Mutations in a minibinder against TsaB

The target was tRNA (adenosine(37)-N6)-threonylcarbamoyltransferase complex dimerization subunit type 1, TsaB, from Candidatus Woesebacteria.

Target sequence: MKLYIDTSNSQNIKIILDEEVFETQSHKNSSQFLLSFIDESLKKKKKKIRDIKSIEVNVGPGSFTGLRVGVSVANILGYELNIPVNGVDIKTKKYLNIKYE

Starting binder sequence: MEEEEELVEELKEAFIEAVREIFGDPTKEEIERLAGGVDLESIKLEDALEFFKILLDVFRFLGRSGEISEDVLKEKEKVIQDFIDKLEEALQ

Here is the predicted structure of the unmutated complex.
């Protein structure tokens, strides 16, 4: 299963699990809220985080604070689960950066 | 006289050591990517704190999800929380 994360808007979280879109408004994008929303969305599909085999994350442009949360969560998950983030294996010294505008 | 700048540099070094303790021996570039593309040479203490709070949240999520054992989680939590406490003290 592919997980897409978009926290580029500081007041909105969007994730996609394969092709199913889950979206919620958040006044403040926090890692706790993002992770809870991922967990809730996985439960709705009767899936677990272990079922995620790749992560895509919006790296910008957008809110720096919001983007940092999404990118950091994605990168840490990719590192610990040993799965690619935006087609990059974090442990192989390829890189993924936030695009600042 | 320049004690705040020296403390900040010491905390940047401690940041790198804490990341190494959590993730093994990542390169500088890997650390920067994990933290969302920050420049370690110019990292602000507030940014380091935010990263470690995100890190704590992710590890707790992985523990609740069964992806890491409770023993591994407690080890990582200790390292992460100890450094968060240092950063919060320095920022006060």
């Amino acid at each position: 299963m592919k997980l897409y994360i978009d926290t580029s808007n500081s007041q909105n979280i969007k994730i996609i699990l394969d092709e199913e879109v889950f979206e919620t408004q958040s006044h403040k994008n926090s890692s706790q809220f993002l992770l809870s929303f991922i967990d809730e969305s996985l439960k709705k599909k009767k899936k677990k985080i272990r079922d995620i085999k790749s992560i895509e994350v919006n790296v910008g442009p957008g809110s720096f604070t919001g983007l940092r949360v999404g990118v950091s969560v994605a990168n840490i998950l990719g590192y610990e689960l040993n799965i690619p983030v935006n087609g990059v294996d974090i442990k192989t010294k390829k890189y993924l950066n936030i695009k600042y505008e | 006289m320049e004690e705040e700048e020296e403390l900040v540099e010491e905390l940047k070094e401690a940041f790198i050591e804490a990341v190494r303790e959590i993730f093994g021996d990542p390169t500088k570039e890997e650390i920067e990517r994990l933290a969302g593309g920050v420049d370690l040479e110019s990292i602000k203490l507030e940014d380091a704190l935010e990263f470690f709070k995100i890190l704590l949240d992710v590890f707790r999520f992985l523990g609740r999800s069964g992806e890491i054992s409770e023993d591994v989680l407690k080890e990582k939590e200790k390292v992460i929380q100890d450094f968060i406490d240092k950063l919060e003290e320095a920022l006060q």

All structures and binding outcomes described here were predicted by computation, and none was measured.

1. The binder mutations Arg33→Lys, Leu62→Phe and Glu67→Trp together left predicted affinity about unchanged. Lys33 kept a backbone hydrogen bond to target Asn75 and lay against target Ile90 instead of Tyr95. Phe62 lost contact with target Leu81, and Trp67 gave up a salt bridge to target Arg50 while still touching it. The starting sequence remained the working design.

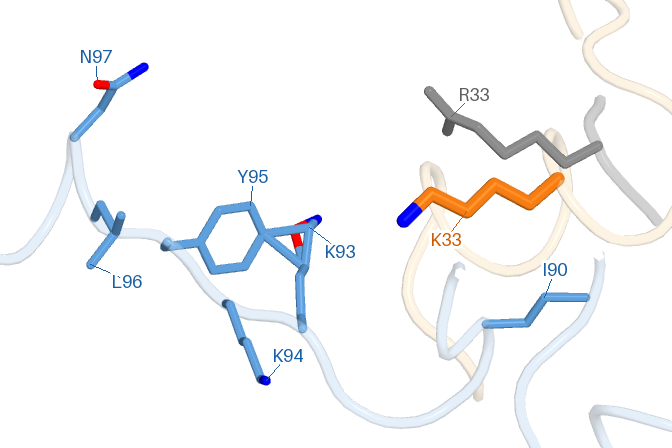
Arg33→Lys near target Ile90, Lys93 and Tyr95, with the old side chain gray, the new one orange and target residues blue. In every panel, a dashed line is a polar contact in that particular model; the text counts only contacts that most of the models share.

2. The mutant carrying Glu30→Gln and Glu67→Val was more likely to bind, by the model, and became the working design. In helix 2, Glu30 had only grazed the target, whereas Gln30 hydrogen-bonded to the backbone of target Ile90. In the loop after helix 3, Val67 replaced the salt bridge to target Arg50 with a backbone hydrogen bond and stayed against target Leu81. Either new bond could have contributed.

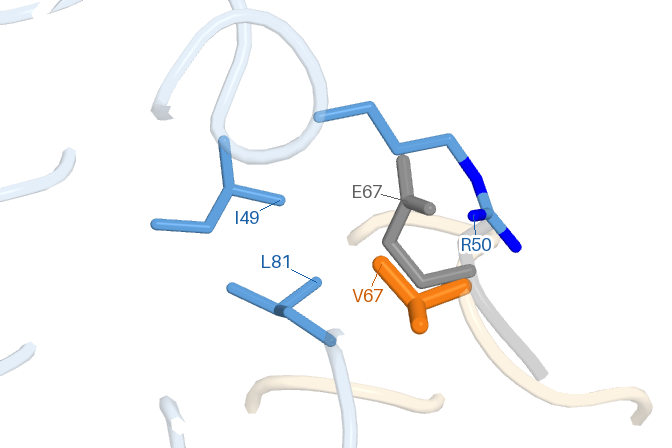
Glu67→Val beside target Ile49, Arg50 and Leu81.

3. Pro26→Leu, Val38→Ile and Phe51→Ile were jointly predicted to be harmless, but brought no gain and were not kept. Of the two loop residues, Leu26 made fuller contact with target Tyr79, while position 38 had no consistent partner before or after. In helix 3, Ile51 touched target Arg68 where Phe51 had touched Ile76.

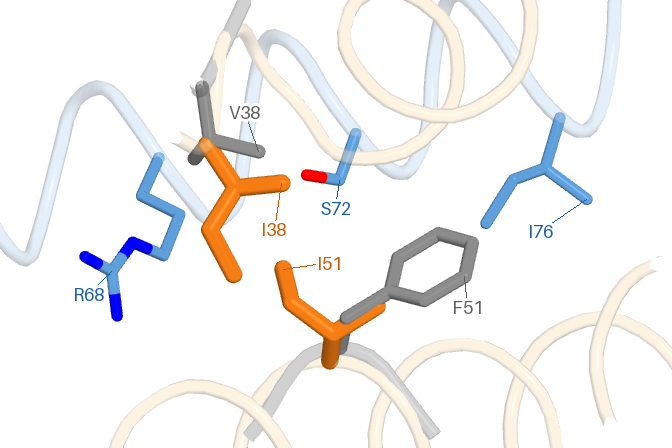
Phe51→Ile and Val38→Ile, shown with target Arg68, Ser72 and Ile76.

4. Predicted affinity was lower with Phe61→His and Leu62→Ile, both in helix 3. Phe61 had rested against target Leu35, Asp39, Ile49 and Leu77, and the smaller, more polar histidine lost the last two. Ile62 preserved the contact with target Glu80. Poorer coverage of the largely hydrophobic patch around binder position 61 was a plausible cause, although the mutations were not separated.

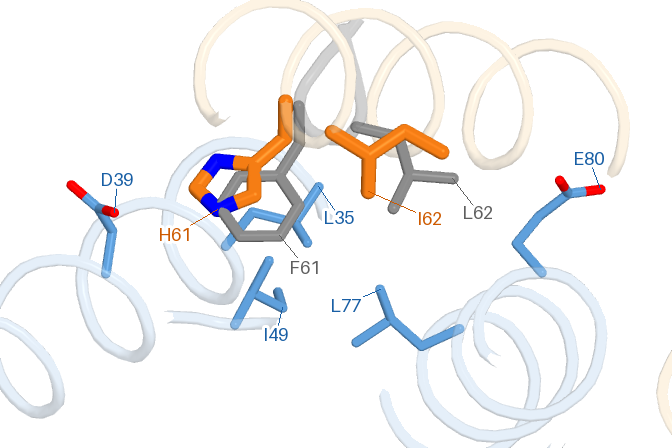
Phe61→His and Leu62→Ile among target Leu35, Asp39, Ile49, Leu77 and Glu80.

5. Leu55→Arg, in helix 3, was predicted to destabilize the complex severely. Arginine still reached target Ile76, as leucine had, but the binder shifted. Its hydrogen bonds from Gln30 to target Ile90 and from Arg33 to target Asn75 disappeared, along with the contact between Leu34 and target Ile76. A long, charged side chain was probably hard to accommodate against this nonpolar surface.

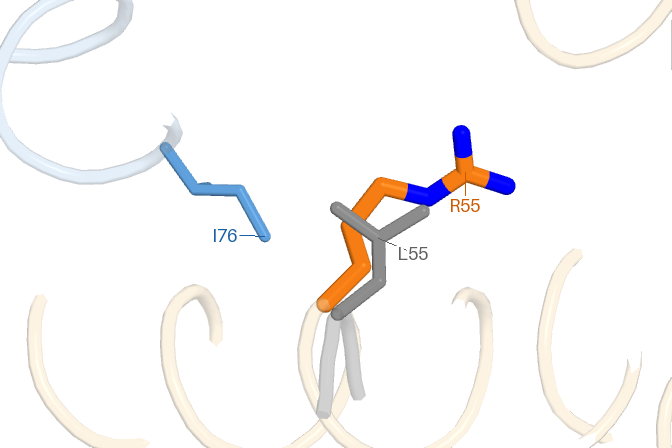
Leu55→Arg next to target Ile76.

6. The combination of Leu34→Glu and Phe51→Tyr was inferior by the score. Leu34, in helix 2, had covered target Ile76 and Tyr79, and Phe51 had also met Ile76. Both replacements made only marginal contact, and binder Arg33 lost its backbone hydrogen bond to target Asn75. The result suggested that added polarity suited the surroundings of target Ile76 poorly.

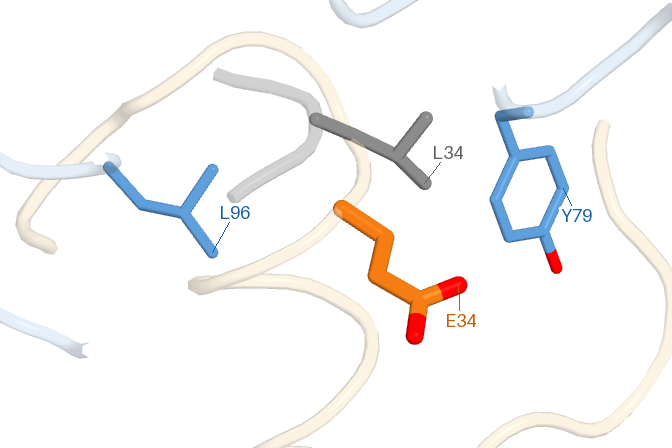
Leu34→Glu near target Tyr79 and Leu96, with the old binder superimposed on the new pose.

7. Ile54→Thr made no appreciable difference to predicted affinity and was not retained. Ile54, in helix 3, had contacted target Ser31, Val69 and Ser72, of which threonine kept only Ser31. Binder Leu34 meanwhile gained contact with target Asn75. Threonine is β-branched like isoleucine, and its hydroxyl may have been tolerable at a site partly lined by serines.

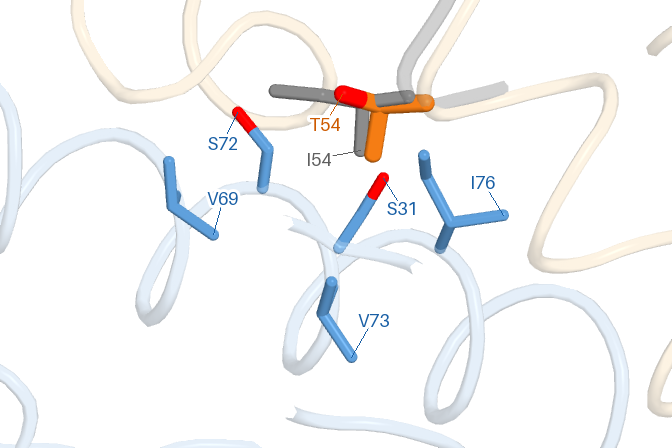
Ile54→Thr with target Ser31, Val69, Ser72, Val73 and Ile76.

8. With Arg33→His and Arg64→Lys, the mutant was about as likely to bind as the working design, by the model. Arg33 had sat near the like charge of target Lys93. His33 avoided that pairing, kept the backbone bond to target Asn75 and met target Ile90, Tyr95 and Ile98. Lys64 lost a faint contact with target Ser36. The added contacts brought no evident benefit, and neither mutation was kept.

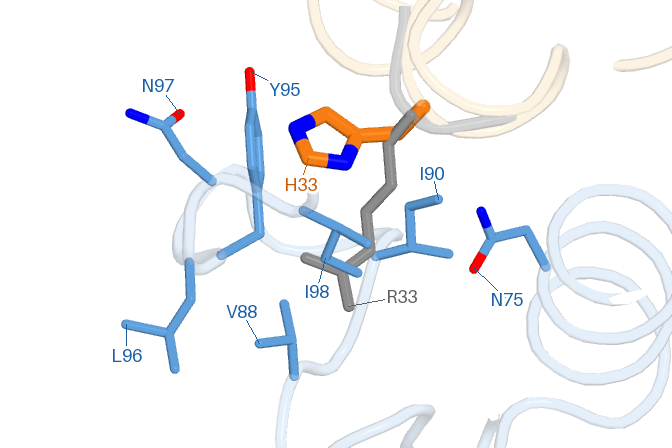
Arg33→His amid target Asn75, Ile90, Tyr95 and Ile98.

9. Asp47→Phe, in helix 3, was predicted to be harmless but no help, and the working design stood. The salt bridge to target Arg68 gave way to contact between the phenyl ring and the same residue. Arginine can pair with aromatic as well as acidic groups, so one interaction may have compensated for the other.

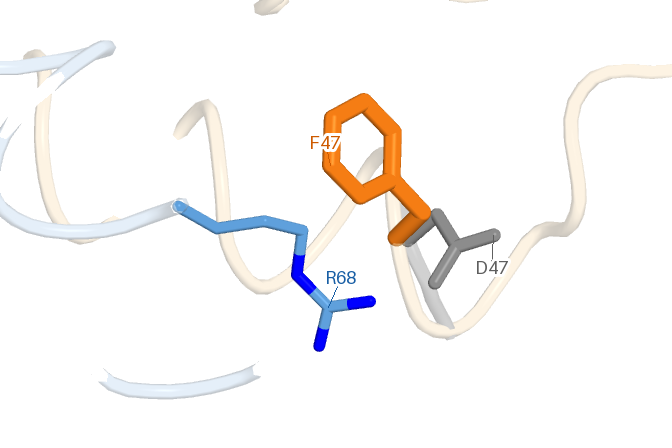
Asp47→Phe beside target Arg68.

10. Arg33→Val, Asp57→Arg and Phe61→Asp were together predicted to be harmful. Val33 retained the backbone bond to target Asn75, and Arg57, like the aspartate before it, hydrogen-bonded to target Ser31. Asp61, however, lost the phenylalanine's hydrophobic contacts and placed a negative charge near target Asp39. This seemed the likeliest cause and agreed with mutant 4, though it was not tested alone.

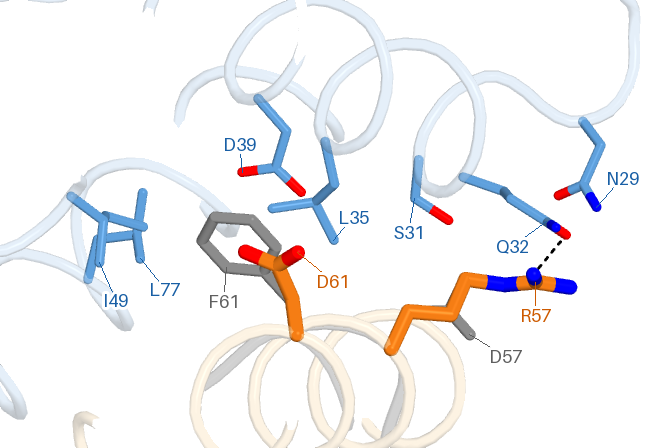
Asp57→Arg and Phe61→Asp with target Ser31, Gln32, Leu35, Asp39, Ile49 and Leu77.

11. The Gly66→Glu mutant was level with the working design by the score and was not carried forward. This loop glycine had only brushed target Arg50, and glutamate formed no lasting contact with that or any other target residue. The position appeared to contribute little to the interface.

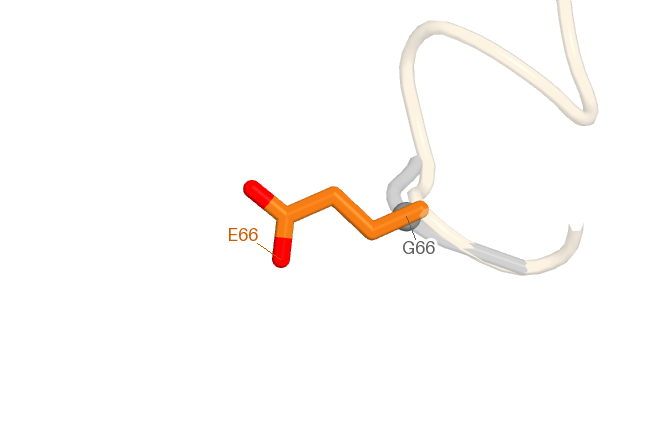
Gly66→Glu, with no target residue near enough to be drawn.

12. Arg33→Met was predicted to stabilize the complex and entered the working design. Methionine removed the positive charge near target Lys93, lay against target Ile90 and preserved the backbone bond to target Asn75. Binder Leu34 gained a backbone hydrogen bond to target Ser72 and contact with Asn75, while binder Phe51 loosened from target Ile76. Charge relief and a closer fit of helix 2 may have acted together. Histidine and valine had also removed the charge and reached Ile90 without a net gain, although other mutations accompanied both.

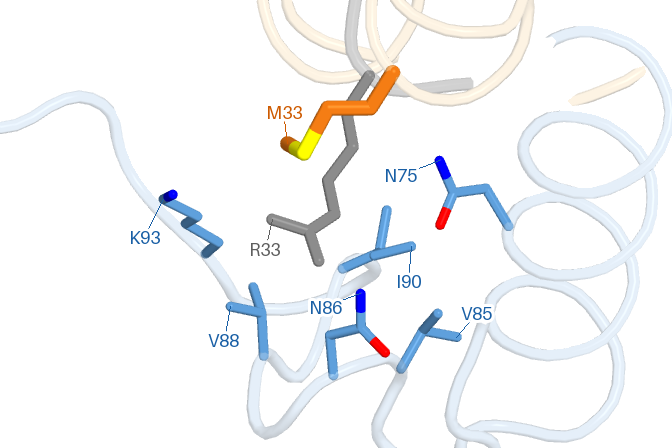
Arg33→Met near target Asn75, Val88, Ile90 and Lys93.

13. Phe23→Trp with Gln30→Gly made the design less likely to bind, by the model. In helix 1, Trp23 kept the contacts with target Ile76 and Tyr79 but exchanged a backbone hydrogen bond to Tyr79 for a hydrogen bond to target Glu80. Gly30 lost the glutamine's bonds to the backbone of target Ile90 and Lys91, and binder Leu34 lost its hold on target Ser72 and Ile76. Either the bulkier ring or the glycine, which tends to weaken helices, could have been responsible.

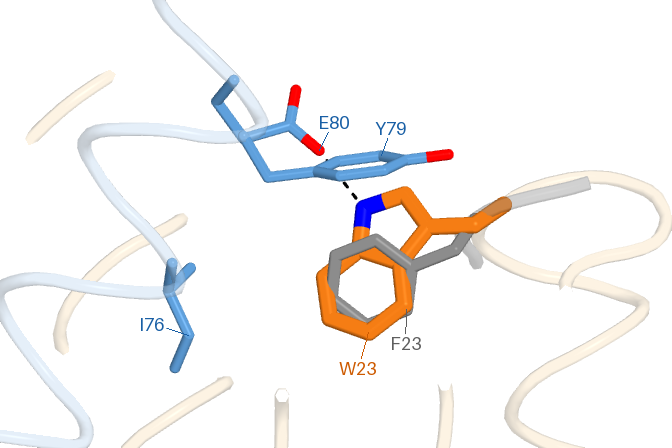
Phe23→Trp against target Ile76, Tyr79 and Glu80.

14. After Leu34→His, Phe51→Leu and Leu55→Gln, predicted affinity was far lower. His34 lost the backbone bond to target Ser72 and the leucine's close contacts with target Asn75, Ile76 and Tyr79. Leu51 reached target Arg68, and Gln55 set a polar side chain against target Ile76. As in mutants 5 and 6, replacing leucine with a polar residue near Ile76 was the probable liability, though each mutation's share was unknown.

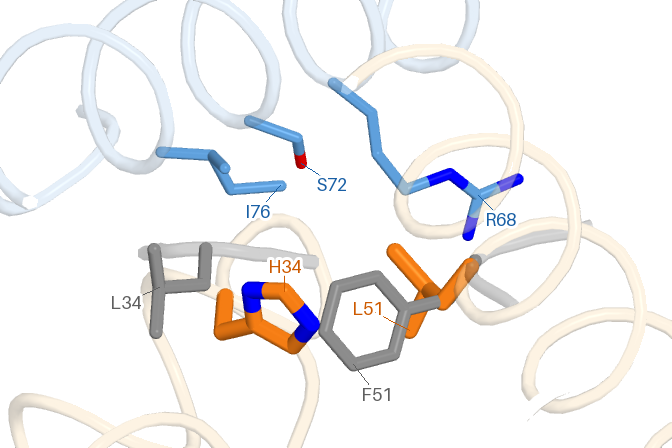
Leu34→His and Phe51→Leu with target Arg68, Ser72 and Ile76, the old binder overlaid on the new pose.

15. Asp47→Glu, Glu50→Met and Leu55→Val, all in helix 3, were predicted to be helpful as a set and were adopted. Glu47 maintained the salt bridge to target Arg68, while Met50 lay against that arginine in place of a second salt bridge. Val55 had little contact with target Ile76 but remained nonpolar. Binder Ile54 gained contact with target Val73, and binder Asp57 a hydrogen bond to target Gln32. The helix may have settled more favorably, but no single mutation could be credited.

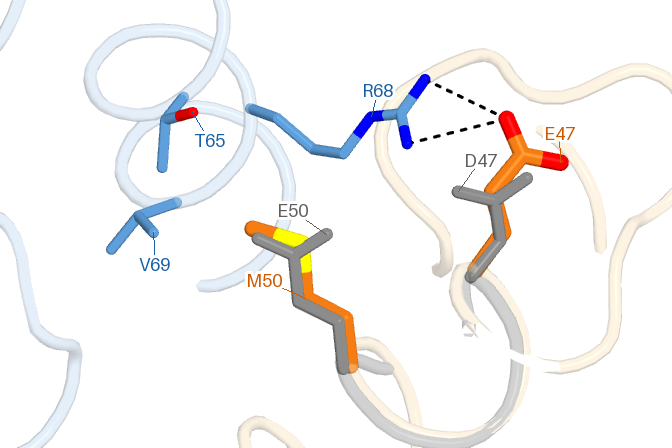
Glu50→Met and Asp47→Glu beside target Thr65, Arg68 and Val69.

16. The mutant combining Gln30→Asp, Ile54→Thr and Val55→Leu was inferior by the score. Asp30, which lacks glutamine's reach and amide donor, lost the hydrogen bonds to the backbone of target Ile90 and Lys91. Thr54 lost target Val69, while Leu55 regained target Ile76. Because Thr54 alone had been neutral and Leu55 had served in earlier working designs, position 30 was the leading suspect, albeit an unproven one.

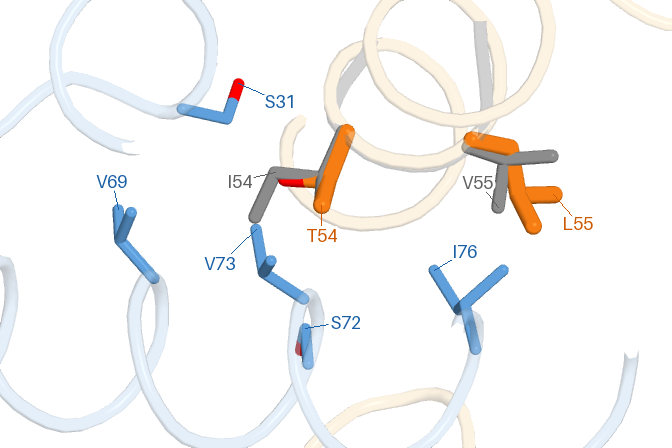
Ile54→Thr and Val55→Leu with target Ser31, Val69, Ser72, Val73 and Ile76.

The best design overall was mutant 15, which carried Glu30→Gln, Arg33→Met, Asp47→Glu, Glu50→Met, Leu55→Val and Glu67→Val. It was far superior to the starting design by the score, and its interface was predicted with confidence.

Final binder sequence: MEEEEELVEELKEAFIEAVREIFGDPTKEQIEMLAGGVDLESIKLEEALMFFKIVLDVFRFLGRSGVISEDVLKEKEKVIQDFIDKLEEALQ

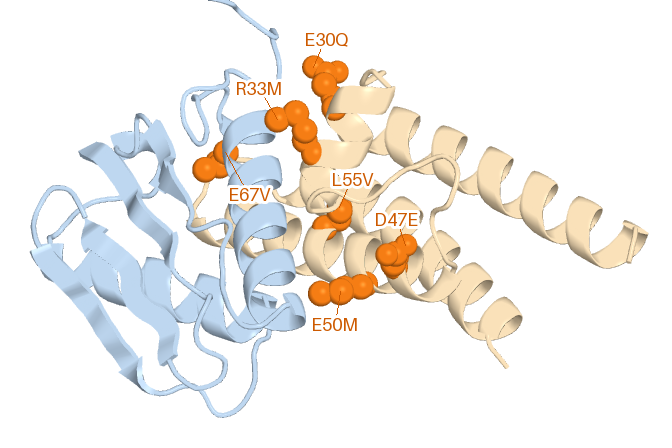
The final complex, with the target pale blue, the binder pale orange and side chains that differ from the start as orange spheres.

Overall, the predictions favored a hydrophobic core of binder Phe23 and Leu34 on target Ile76 and Tyr79, a nonpolar residue at binder position 55, and binder Phe61 on target Leu35, Ile49 and Leu77. Binder Ile54 and the unvaried Val58 extended this surface over target Val73. Around the core, they favored Gln30 bonding to the backbone of target Ile90 and Lys91, uncharged Met33 against target Ile90, an acidic and a nonpolar residue at positions 47 and 50 beside target Arg68, and Val67 at target Arg50 and Leu81. Binder Asp57 supplied hydrogen bonds to target Ser31 and Gln32. Among the adopted mutations, only Arg33→Met was tested alone, and binder positions 47, 54 and 66 each tolerated a single substitution. The predictions argued against charged or polar residues at binder positions 34, 55 and 61, and against glycine or aspartate at position 30, although only at position 55 was the penalty isolated.